Side-chain substitutions in a minibinder against a Zooshikella antibiotic biosynthesis monooxygenase

The surface covered by the binder on its target, an antibiotic biosynthesis monooxygenase from Zooshikella, was formed by two helical segments together with adjoining loops and stretches of strand. It presented a mixture of nonpolar, polar and charged side chains. The binder was an 84-residue miniprotein that met this surface with an N-terminal loop and two helices. All structures and binding outcomes were computational predictions, not experimental measurements.

Target sequence: MMIKVIVSRQLSEGVEPNYEILLKEALQTVVIASGFISAESLVDVNDANHRLLISHWTDIQSWQKWLYSEARKNLVGQIRPMLCYEEEVKIYIHSEQHLGLVSVTPHR

Starting binder sequence: MRKKFSIEERIENAKEEMKKLKKILKKAKKNSKKGGPWSDDDKKALIIYKTFKKYLKTLKKQLKKEKKSNGGKGKKKKKKKKKQ

Modelled complex:
């Protein structure tokens, strides 16, 4: 079941160049991860320190494998000192996929 | 609202990363003395280290300001020792 993962970050003042370096490294690493489809990095037009990273994955198991990988752990550990708050991570499925989960349940 | 990192937490996190970066840079400096070139990763580490050093200075100033003179004339308040 395909998922979207939205990571929201609020950067501290003055770390933007460091964040860009680490984000580029993270994206270069994640593109070879199993089940990764795509990602986009967005900047809030009203706050250049408010950052959004939207990624698409083939399934939640693939996202979880990346989430708990040593590579991600190291990259996030380097990013974390640059944040005003803990990052927010929200996971979504398309509403069509949700309907498929609840509309037919074979059982006995 | 999301939980805001305290100034102390941000200082500790930055110090921990700087410690890792110092190890990388020490090794790169040693290799340079043997005639080895700086790698792209070593150059990135230097840039990141310099930025964290500047950031840490800003955080320490902010922490000192909050603890010593909140509003200009802080006297230290007597602290109650309570446990949870």
């Amino acid at each position: 079941m395909m998922i979207k993962v939205i990571v929201s970050r609020q950067l501290s003042e003055g770390v933007e160049p460091n964040y860009e370096i680490l984000l580029k490294e993270a994206l270069q690493t994640v593109v070879i991860a199993s089940g990764f489809i795509s990602a986009e990095s967005l900047v809030d037009v009203n706050d250049a320190n408010h950052r959004l990273l939207i990624s698409h994955w083939t399934d939640i198991q693939s996202w979880q494998k990346w989430l708990y990988s040593e590579a991600r752990k190291n990259l996030v550990g380097q990013i974390r000192p640059m944040l005003c708050y803990e990052e927010e991570v929200k996971i979504y499925i398309h509403s069509e996929q949700h309907l498929g989960l609840v509309s037919v349940t074979p059982h006995r | 609202m999301r939980k805001k990192f305290s100034i102390e937490e941000r200082i500790e996190n930055a110090k921990e990363e700087m410690k890792k970066l110092k190890k990388i840079l020490k090794k790169a400096k040693k290799n340079s003395k043997k005639g080895g070139p700086w790698s792209d990763d070593d150059k990135k580490a230097l840039i990141i280290y310099k930025t964290f050093k500047k950031y840490l200075k800003t955080l320490k100033k902010q922490l000192k300001k909050e603890k010593k003179s909140n509003g200009g004339k802080g006297k230290k308040k007597k602290k109650k020792k309570k446990k949870q």

At each step, a script made one or more substitutions in the best design so far, and the variant's computed binding was compared with that of the unaltered design.

Step 1. The starting design received N13->G, E17->N and T51->V. In the binder's first helix, N13 had rested against target P81 and E17 against target G77 and Q78, while T51 in the second helix had touched target N18. The variant scored far above the starting design, and all three substitutions were carried forward. G13 only grazed P81, N17 stayed against Q78 and hydrogen-bonded to the G77 backbone, and V51 remained on N18. Elsewhere, binder K3 gained a backbone-to-backbone hydrogen bond with target E86, binder K44 settled against target E25, and binder R2 lost its salt bridge to target E88. Less bulk beside P81 and the new hydrogen bonds may have allowed a closer fit, but no single substitution could be credited.

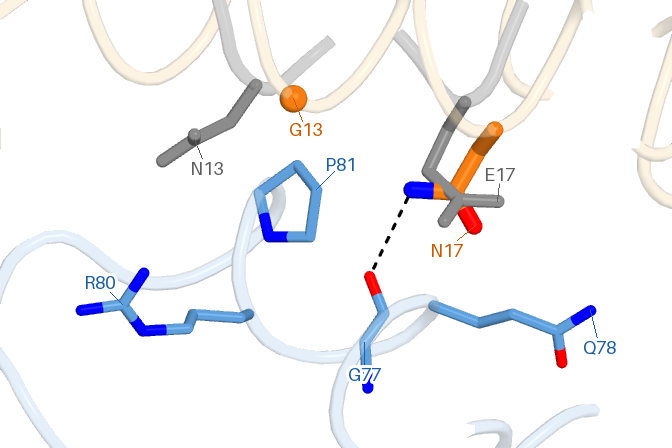
E17->N and N13->G beside target G77, Q78, R80 and P81, with old side chains in gray, new ones in orange and target residues in blue. Each close-up shows one of several predicted models, with close polar atoms joined by dashes; a bond that most other predictions lack is treated as absent in the text.

Step 2. A14->L enlarged a first-helix residue that had made only slight contact with target P81. The substitution was predicted to destabilize the complex greatly, and alanine was retained. L14 lay against P81, while binder F52 lost its own contact with that proline and gained one with target L22. The leucine may have competed with the aromatic ring for the same space.

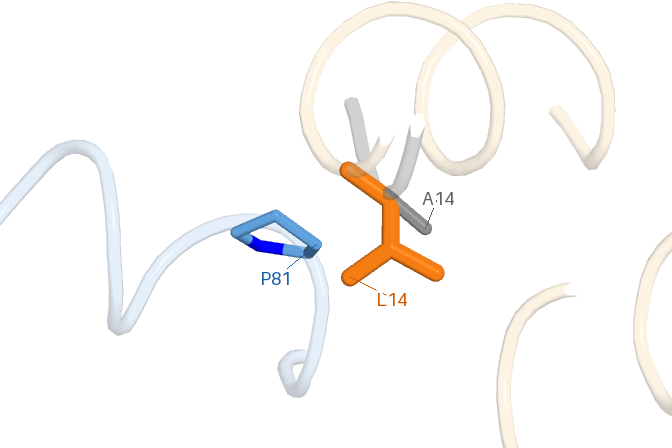
A14->L beside target P81.

Step 3. R2->Y, F52->W and Y55->M were introduced together. In the binder's loop, R2 had contacted target Y85 and hydrogen-bonded to the E86 backbone. In the second helix, F52 had covered target Q78, P81 and M82, and Y55 had touched target V15, P81 and M82, with hydrogen bonds to S12 and the P81 backbone. This combination scored far below the best design so far and was discarded. The variant could not be placed reliably on the target, so neither the cause nor the substitution responsible could be identified.

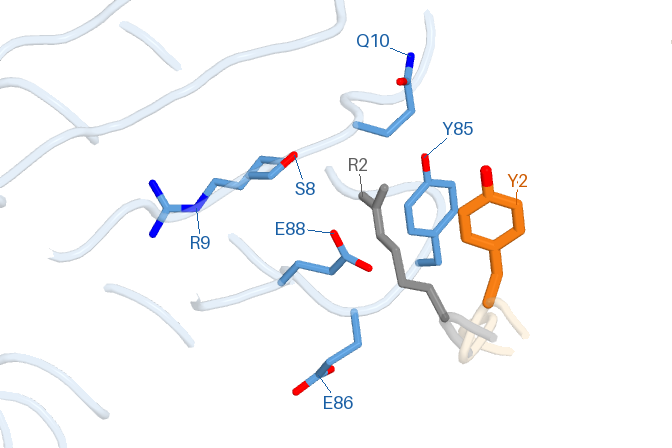
R2->Y with target S8, R9, Q10, Y85, E86 and E88.

Step 4. G13->T restored a side chain where the first-helix glycine had just brushed target P81. Binding was predicted to be severely impaired, and glycine stayed. T13 made fuller contact with P81, but binder N17 no longer lay against target Q78. A branched side chain probably held the helix away from the surface, a reading consistent with the removal of asparagine in step 1.

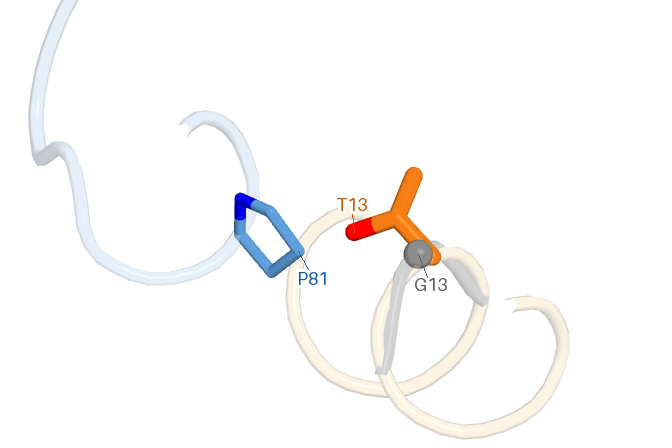
G13->T next to target P81.

Step 5. F52->P replaced the second-helix ring that had rested on target Q78, P81 and M82. The proline variant scored far below the best design so far and was not kept. P52 had no persistent contact with the target, although binder V51 now reached target L22. Loss of the broad nonpolar contact was a likely cause, and proline, which lacks a backbone amide hydrogen, may also have disturbed the helix.

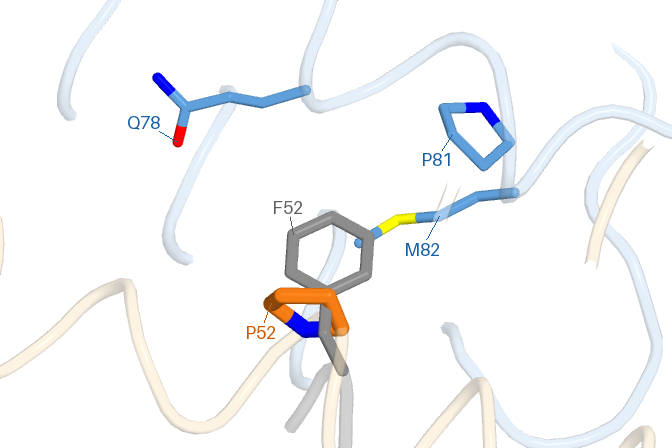
F52->P facing target Q78, P81 and M82.

Step 6. F52->E put a carboxylate in place of the same ring over target Q78, P81 and M82. A large destabilization of the complex was predicted, and the substitution was dropped. E52 made only glancing contact with target N18, Q78 and M82. Because glutamate is well suited to helices, the result suggested that this position needed a large nonpolar side chain to cover the proline and methionine.

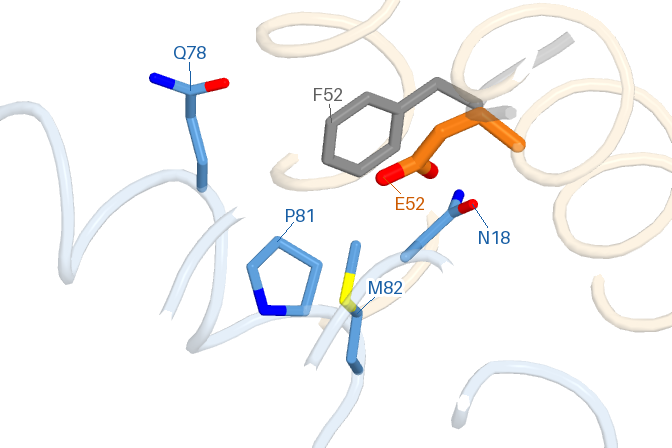
F52->E among target N18, Q78, P81 and M82.

Step 7. R2->V and F5->R in the loop were combined with V51->S in the second helix. R2 had engaged target Y85 and the E86 backbone, and V51 had touched target N18. F5 had nestled among target R80, L83, C84, Y85 and E86, its backbone hydrogen-bonded to that of C84. The set was predicted to impair binding greatly and was rejected. V2 touched Y85 and E86 without the hydrogen bond, the S51 backbone bonded to N18, and binder R10 reached target C84. R5 kept the phenylalanine's contacts and added a salt bridge to E86 and a hydrogen bond to the R80 backbone, but brought its positive charge close to that of R80. Repulsion and lost nonpolar surface may have outweighed the new polar bonds, although the effects of the three substitutions were not separated.

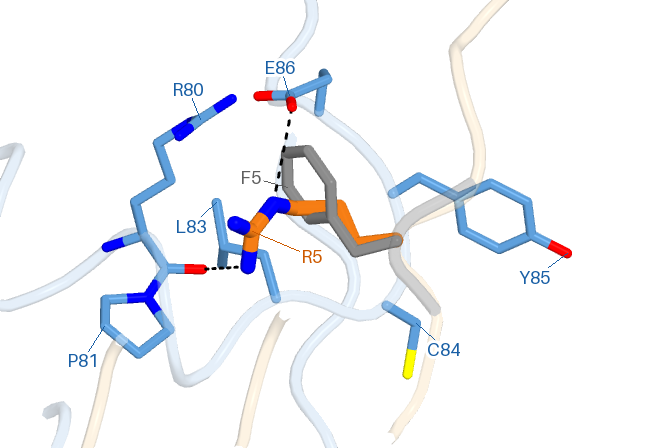
F5->R with target R80, P81, L83, C84, Y85 and E86.

Step 8. F52->W was made alone, enlarging the ring that had contacted target Q78, P81 and M82. It was predicted to improve binding and was carried forward. W52 covered P81 and M82 but not Q78. Binder R10 gained contact with target C84, binder I48 shifted from target L22 to I21, and the backbone of binder V51 hydrogen-bonded to target N18, while binder N17 lost its bond to target G77. The broader indole probably suited this nonpolar patch, in keeping with the proline and glutamate results. The outcome of step 3 therefore seemed to arise from the other substitutions or from their combination with tryptophan.

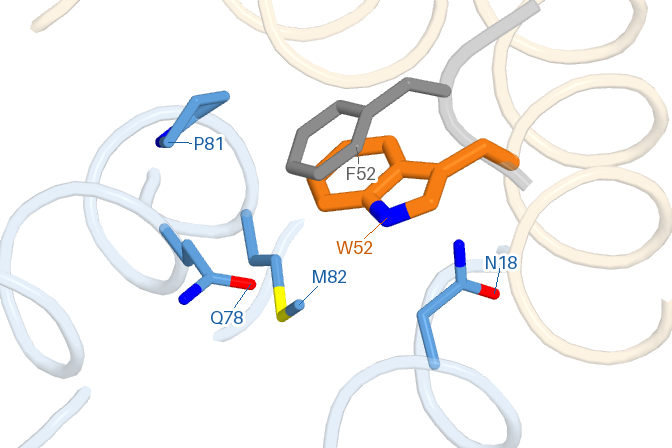
F52->W beside target N18, Q78, P81 and M82.

Step 9. R10->K exchanged one positive residue for another in the first helix, where arginine had hydrogen-bonded to target S12 and lain along P81 and C84. The lysine variant scored far below the best design so far, and arginine was retained. No dependable binding arrangement emerged. Charge alone was apparently insufficient, perhaps because lysine lacks the flat guanidinium group with which arginine can both cover a surface and donate hydrogen bonds.

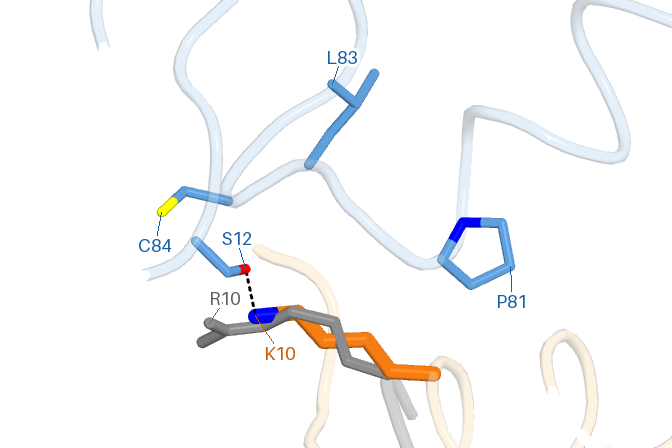
R10->K near target S12, P81, L83 and C84.

Step 10. R2->H was accompanied by T58->K and L59->N in the second helix. R2 had touched target Y85 and E88 and bonded to the E86 backbone, whereas T58 had only skimmed target E13 and G14, and L59 target S12. Together the substitutions were predicted to destabilize the complex severely, and none was kept. The binder's position on the target was too uncertain for contacts to explain the result.

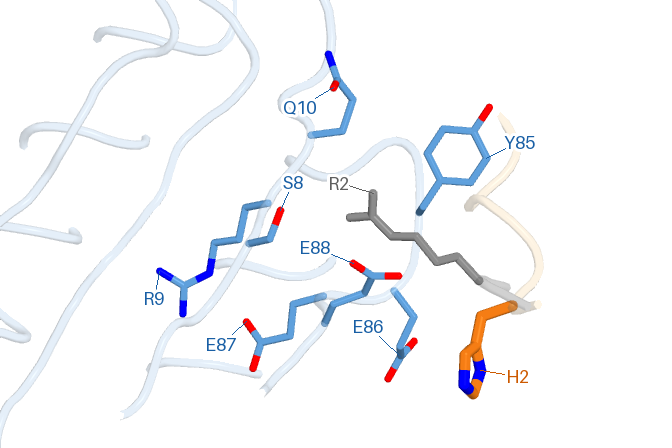
R2->H, with the variant superimposed on the earlier design's pose, near target S8, R9, Q10 and Y85 through E88.

Step 11. Q62->E altered a second-helix glutamine that had hydrogen-bonded to both the backbone and the side chain of target E13. A large impairment of binding was predicted, so glutamine remained. Modeling gave no trustworthy placement for the variant. A plausible explanation was that glutamate, though similar in shape, could not donate those hydrogen bonds and would be repelled by E13.

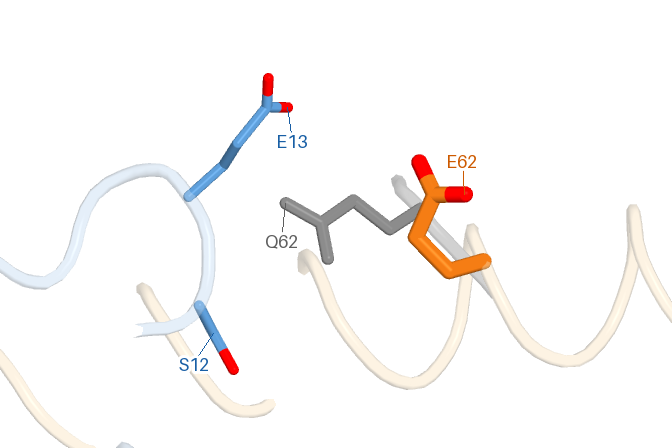
Q62->E beside target S12 and E13.

Step 12. K3->W, A14->L and K44->I changed the loop and both helices at once. K3 had paired its backbone with that of target E86 while lying near the like-charged target R80. A14 had grazed target P81, and K44 had rested against target E25 in a salt bridge. The variant scored far below the best design so far and was set aside. Its binding geometry could not be established. A14->L had already been unfavorable alone and may have sufficed, so the importance of the two lysines remained unresolved.

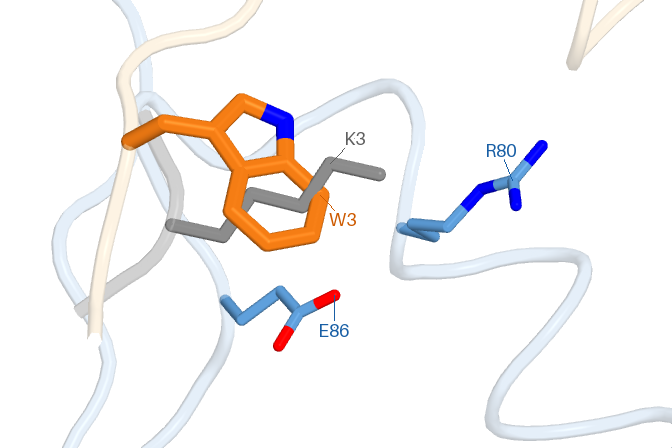
K3->W with target R80 and E86.

Step 13. Y55->V shortened a second-helix residue that had contacted target S12, V15 and M82 and hydrogen-bonded to S12 and the P81 backbone. The substitution was predicted to stabilize the complex and was carried forward. V55 gave up those hydrogen bonds and sat against target V15, N18 and M82. Binder W52 and I48 both gained contact with target L22, I48 leaving target I21, and binder N17 bonded to the backbone of target Q78. Hydrogen bonds from binder V51 to target N18 and from binder Q62 to target E13 were lost. The compact valine may have let the helix settle more snugly on the nonpolar surface, more than repaying the lost polar contacts.

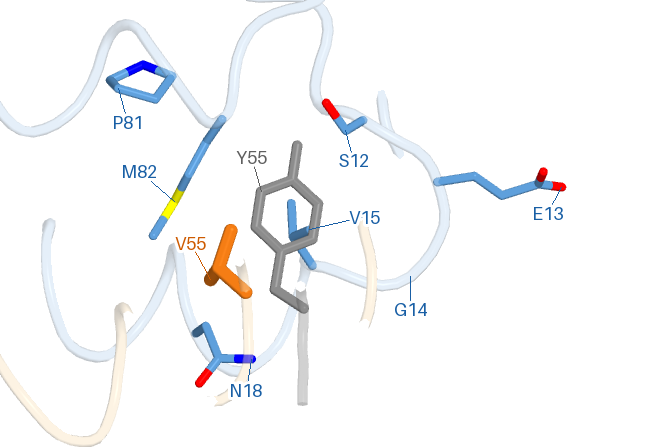
Y55->V among target S12, V15, N18, P81 and M82.

Step 14. I48->S placed a small polar residue in the second helix, where isoleucine had leaned on target L22. Predicted binding was essentially unchanged, and isoleucine was kept. S48 made only faint contact with target L22 and Q78. The isoleucine contact thus seemed dispensable, possibly because binder W52 also covered L22.

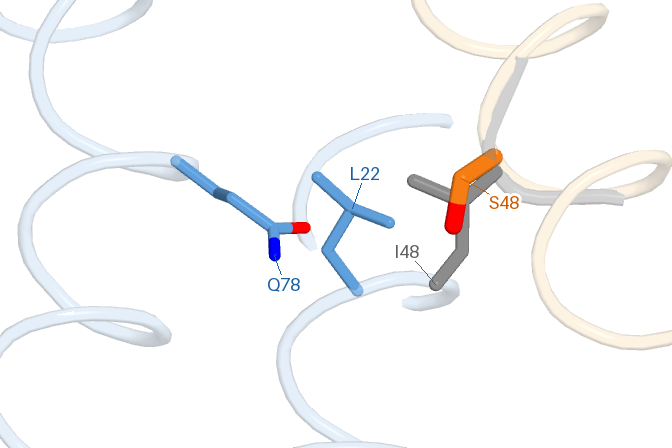
I48->S near target L22 and Q78.

Step 15. L21->F enlarged a first-helix residue that had made no consistent contact with the target. The variant scored about level with the best design so far and was not adopted. F21 reached target Q78, but an aromatic ring against this polar side chain probably offered little net benefit.

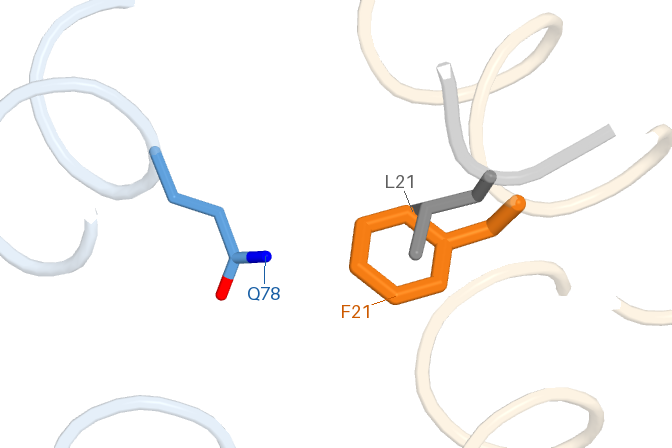
L21->F beside target Q78.

Step 16. R2->P, E8->A and Q62->H were made together. R2 had contacted target Y85 and E88 and bonded to the E86 backbone, E8 in the first helix had no regular target partner, and Q62 by now only brushed target S12 and E13. No appreciable change in binding was predicted, and the best design so far stood. P2 kept the Y85 and E88 contacts without the hydrogen bond, A8 remained unengaged, and H62 lay against E13 and bonded to its backbone. Either each substitution was tolerated or gains and losses canceled.

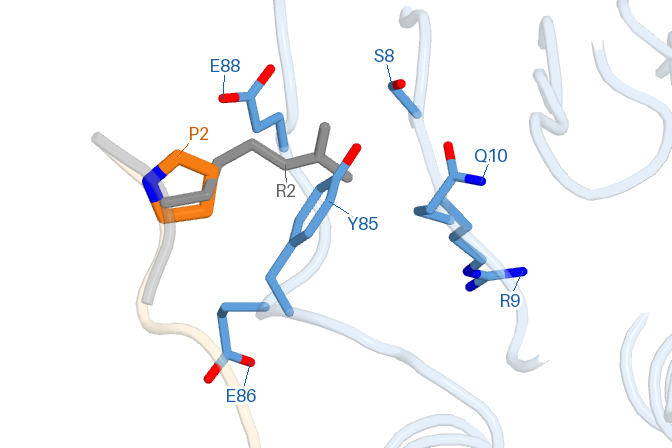
R2->P with target S8, R9, Q10, Y85, E86 and E88.

Step 17. I48->R introduced a long, positive side chain in place of the isoleucine on target L22. The complex was predicted to be about as stable as before, and isoleucine stayed. R48 left L22, formed a salt bridge with target E25 and touched target Q78. Exposed salt bridges often yield little because water competes for both charges, and together with the serine result this suggested a permissive position.

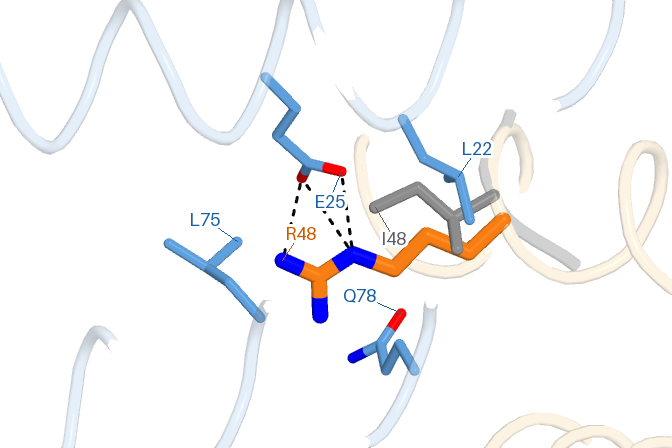
I48->R among target L22, E25, L75 and Q78.

Step 18. R10->K was repeated in the design that now carried V55, where arginine still hydrogen-bonded to target S12 and contacted P81 and C84. It was predicted to impair binding and was rejected. K10 preserved the S12 bond and the P81 contact but not the contact with C84, and binder K3 lost its backbone pairing with target E86. The penalty was milder than in step 9, but both results suggested that arginine's shape mattered, perhaps by helping to seat the neighboring loop.

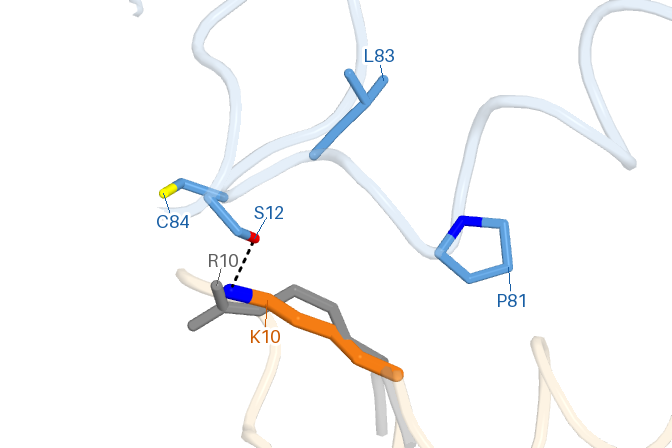
R10->K beside target S12, P81, L83 and C84.

The best design overall was that of step 13, which carried N13->G, E17->N, T51->V, F52->W and Y55->V. It scored far above the starting design, and its interface was predicted with confidence.

Final binder sequence: MRKKFSIEERIEGAKENMKKLKKILKKAKKNSKKGGPWSDDDKKALIIYKVWKKVLKTLKKQLKKEKKSNGGKGKKKKKKKKKQ

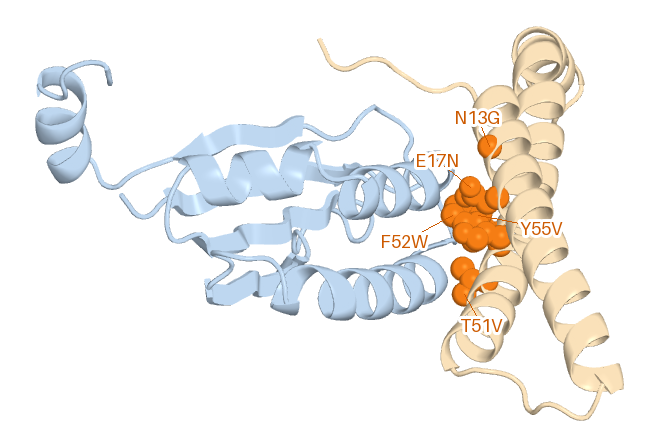
The whole final complex, with the target in pale blue, the binder in pale orange and side chains that differ from the start as orange spheres.

Taken together, the predictions favored a binder that fitted closely around target P81 and M82. In the second helix, they favored a large aromatic residue at position 52, with tryptophan covering target L22, P81 and M82, and a compact nonpolar valine at position 55 against target V15, N18 and M82. In the first helix, they favored very small residues at positions 13 and 14, and arginine at position 10 to span target S12, P81 and C84. Binder N17 and V51 belonged to a favorable combination but were never assessed alone. The same caution applied to the salt bridge from binder K44 to target E25, and to the binder's loop, where K3 and F5 paired with the backbone of target E86 and C84 and the F5 ring lay against the surrounding residues.

The predictions disfavored added bulk at binder positions 13 and 14, proline or glutamate at 52, lysine at 10, and a negative charge at 62 opposite target E13. Positions 21 and 48 tolerated the substitutions tried, but new contacts there brought no predicted gain. On this surface, nonpolar side chains of well-matched size appeared to count for more than additional salt bridges.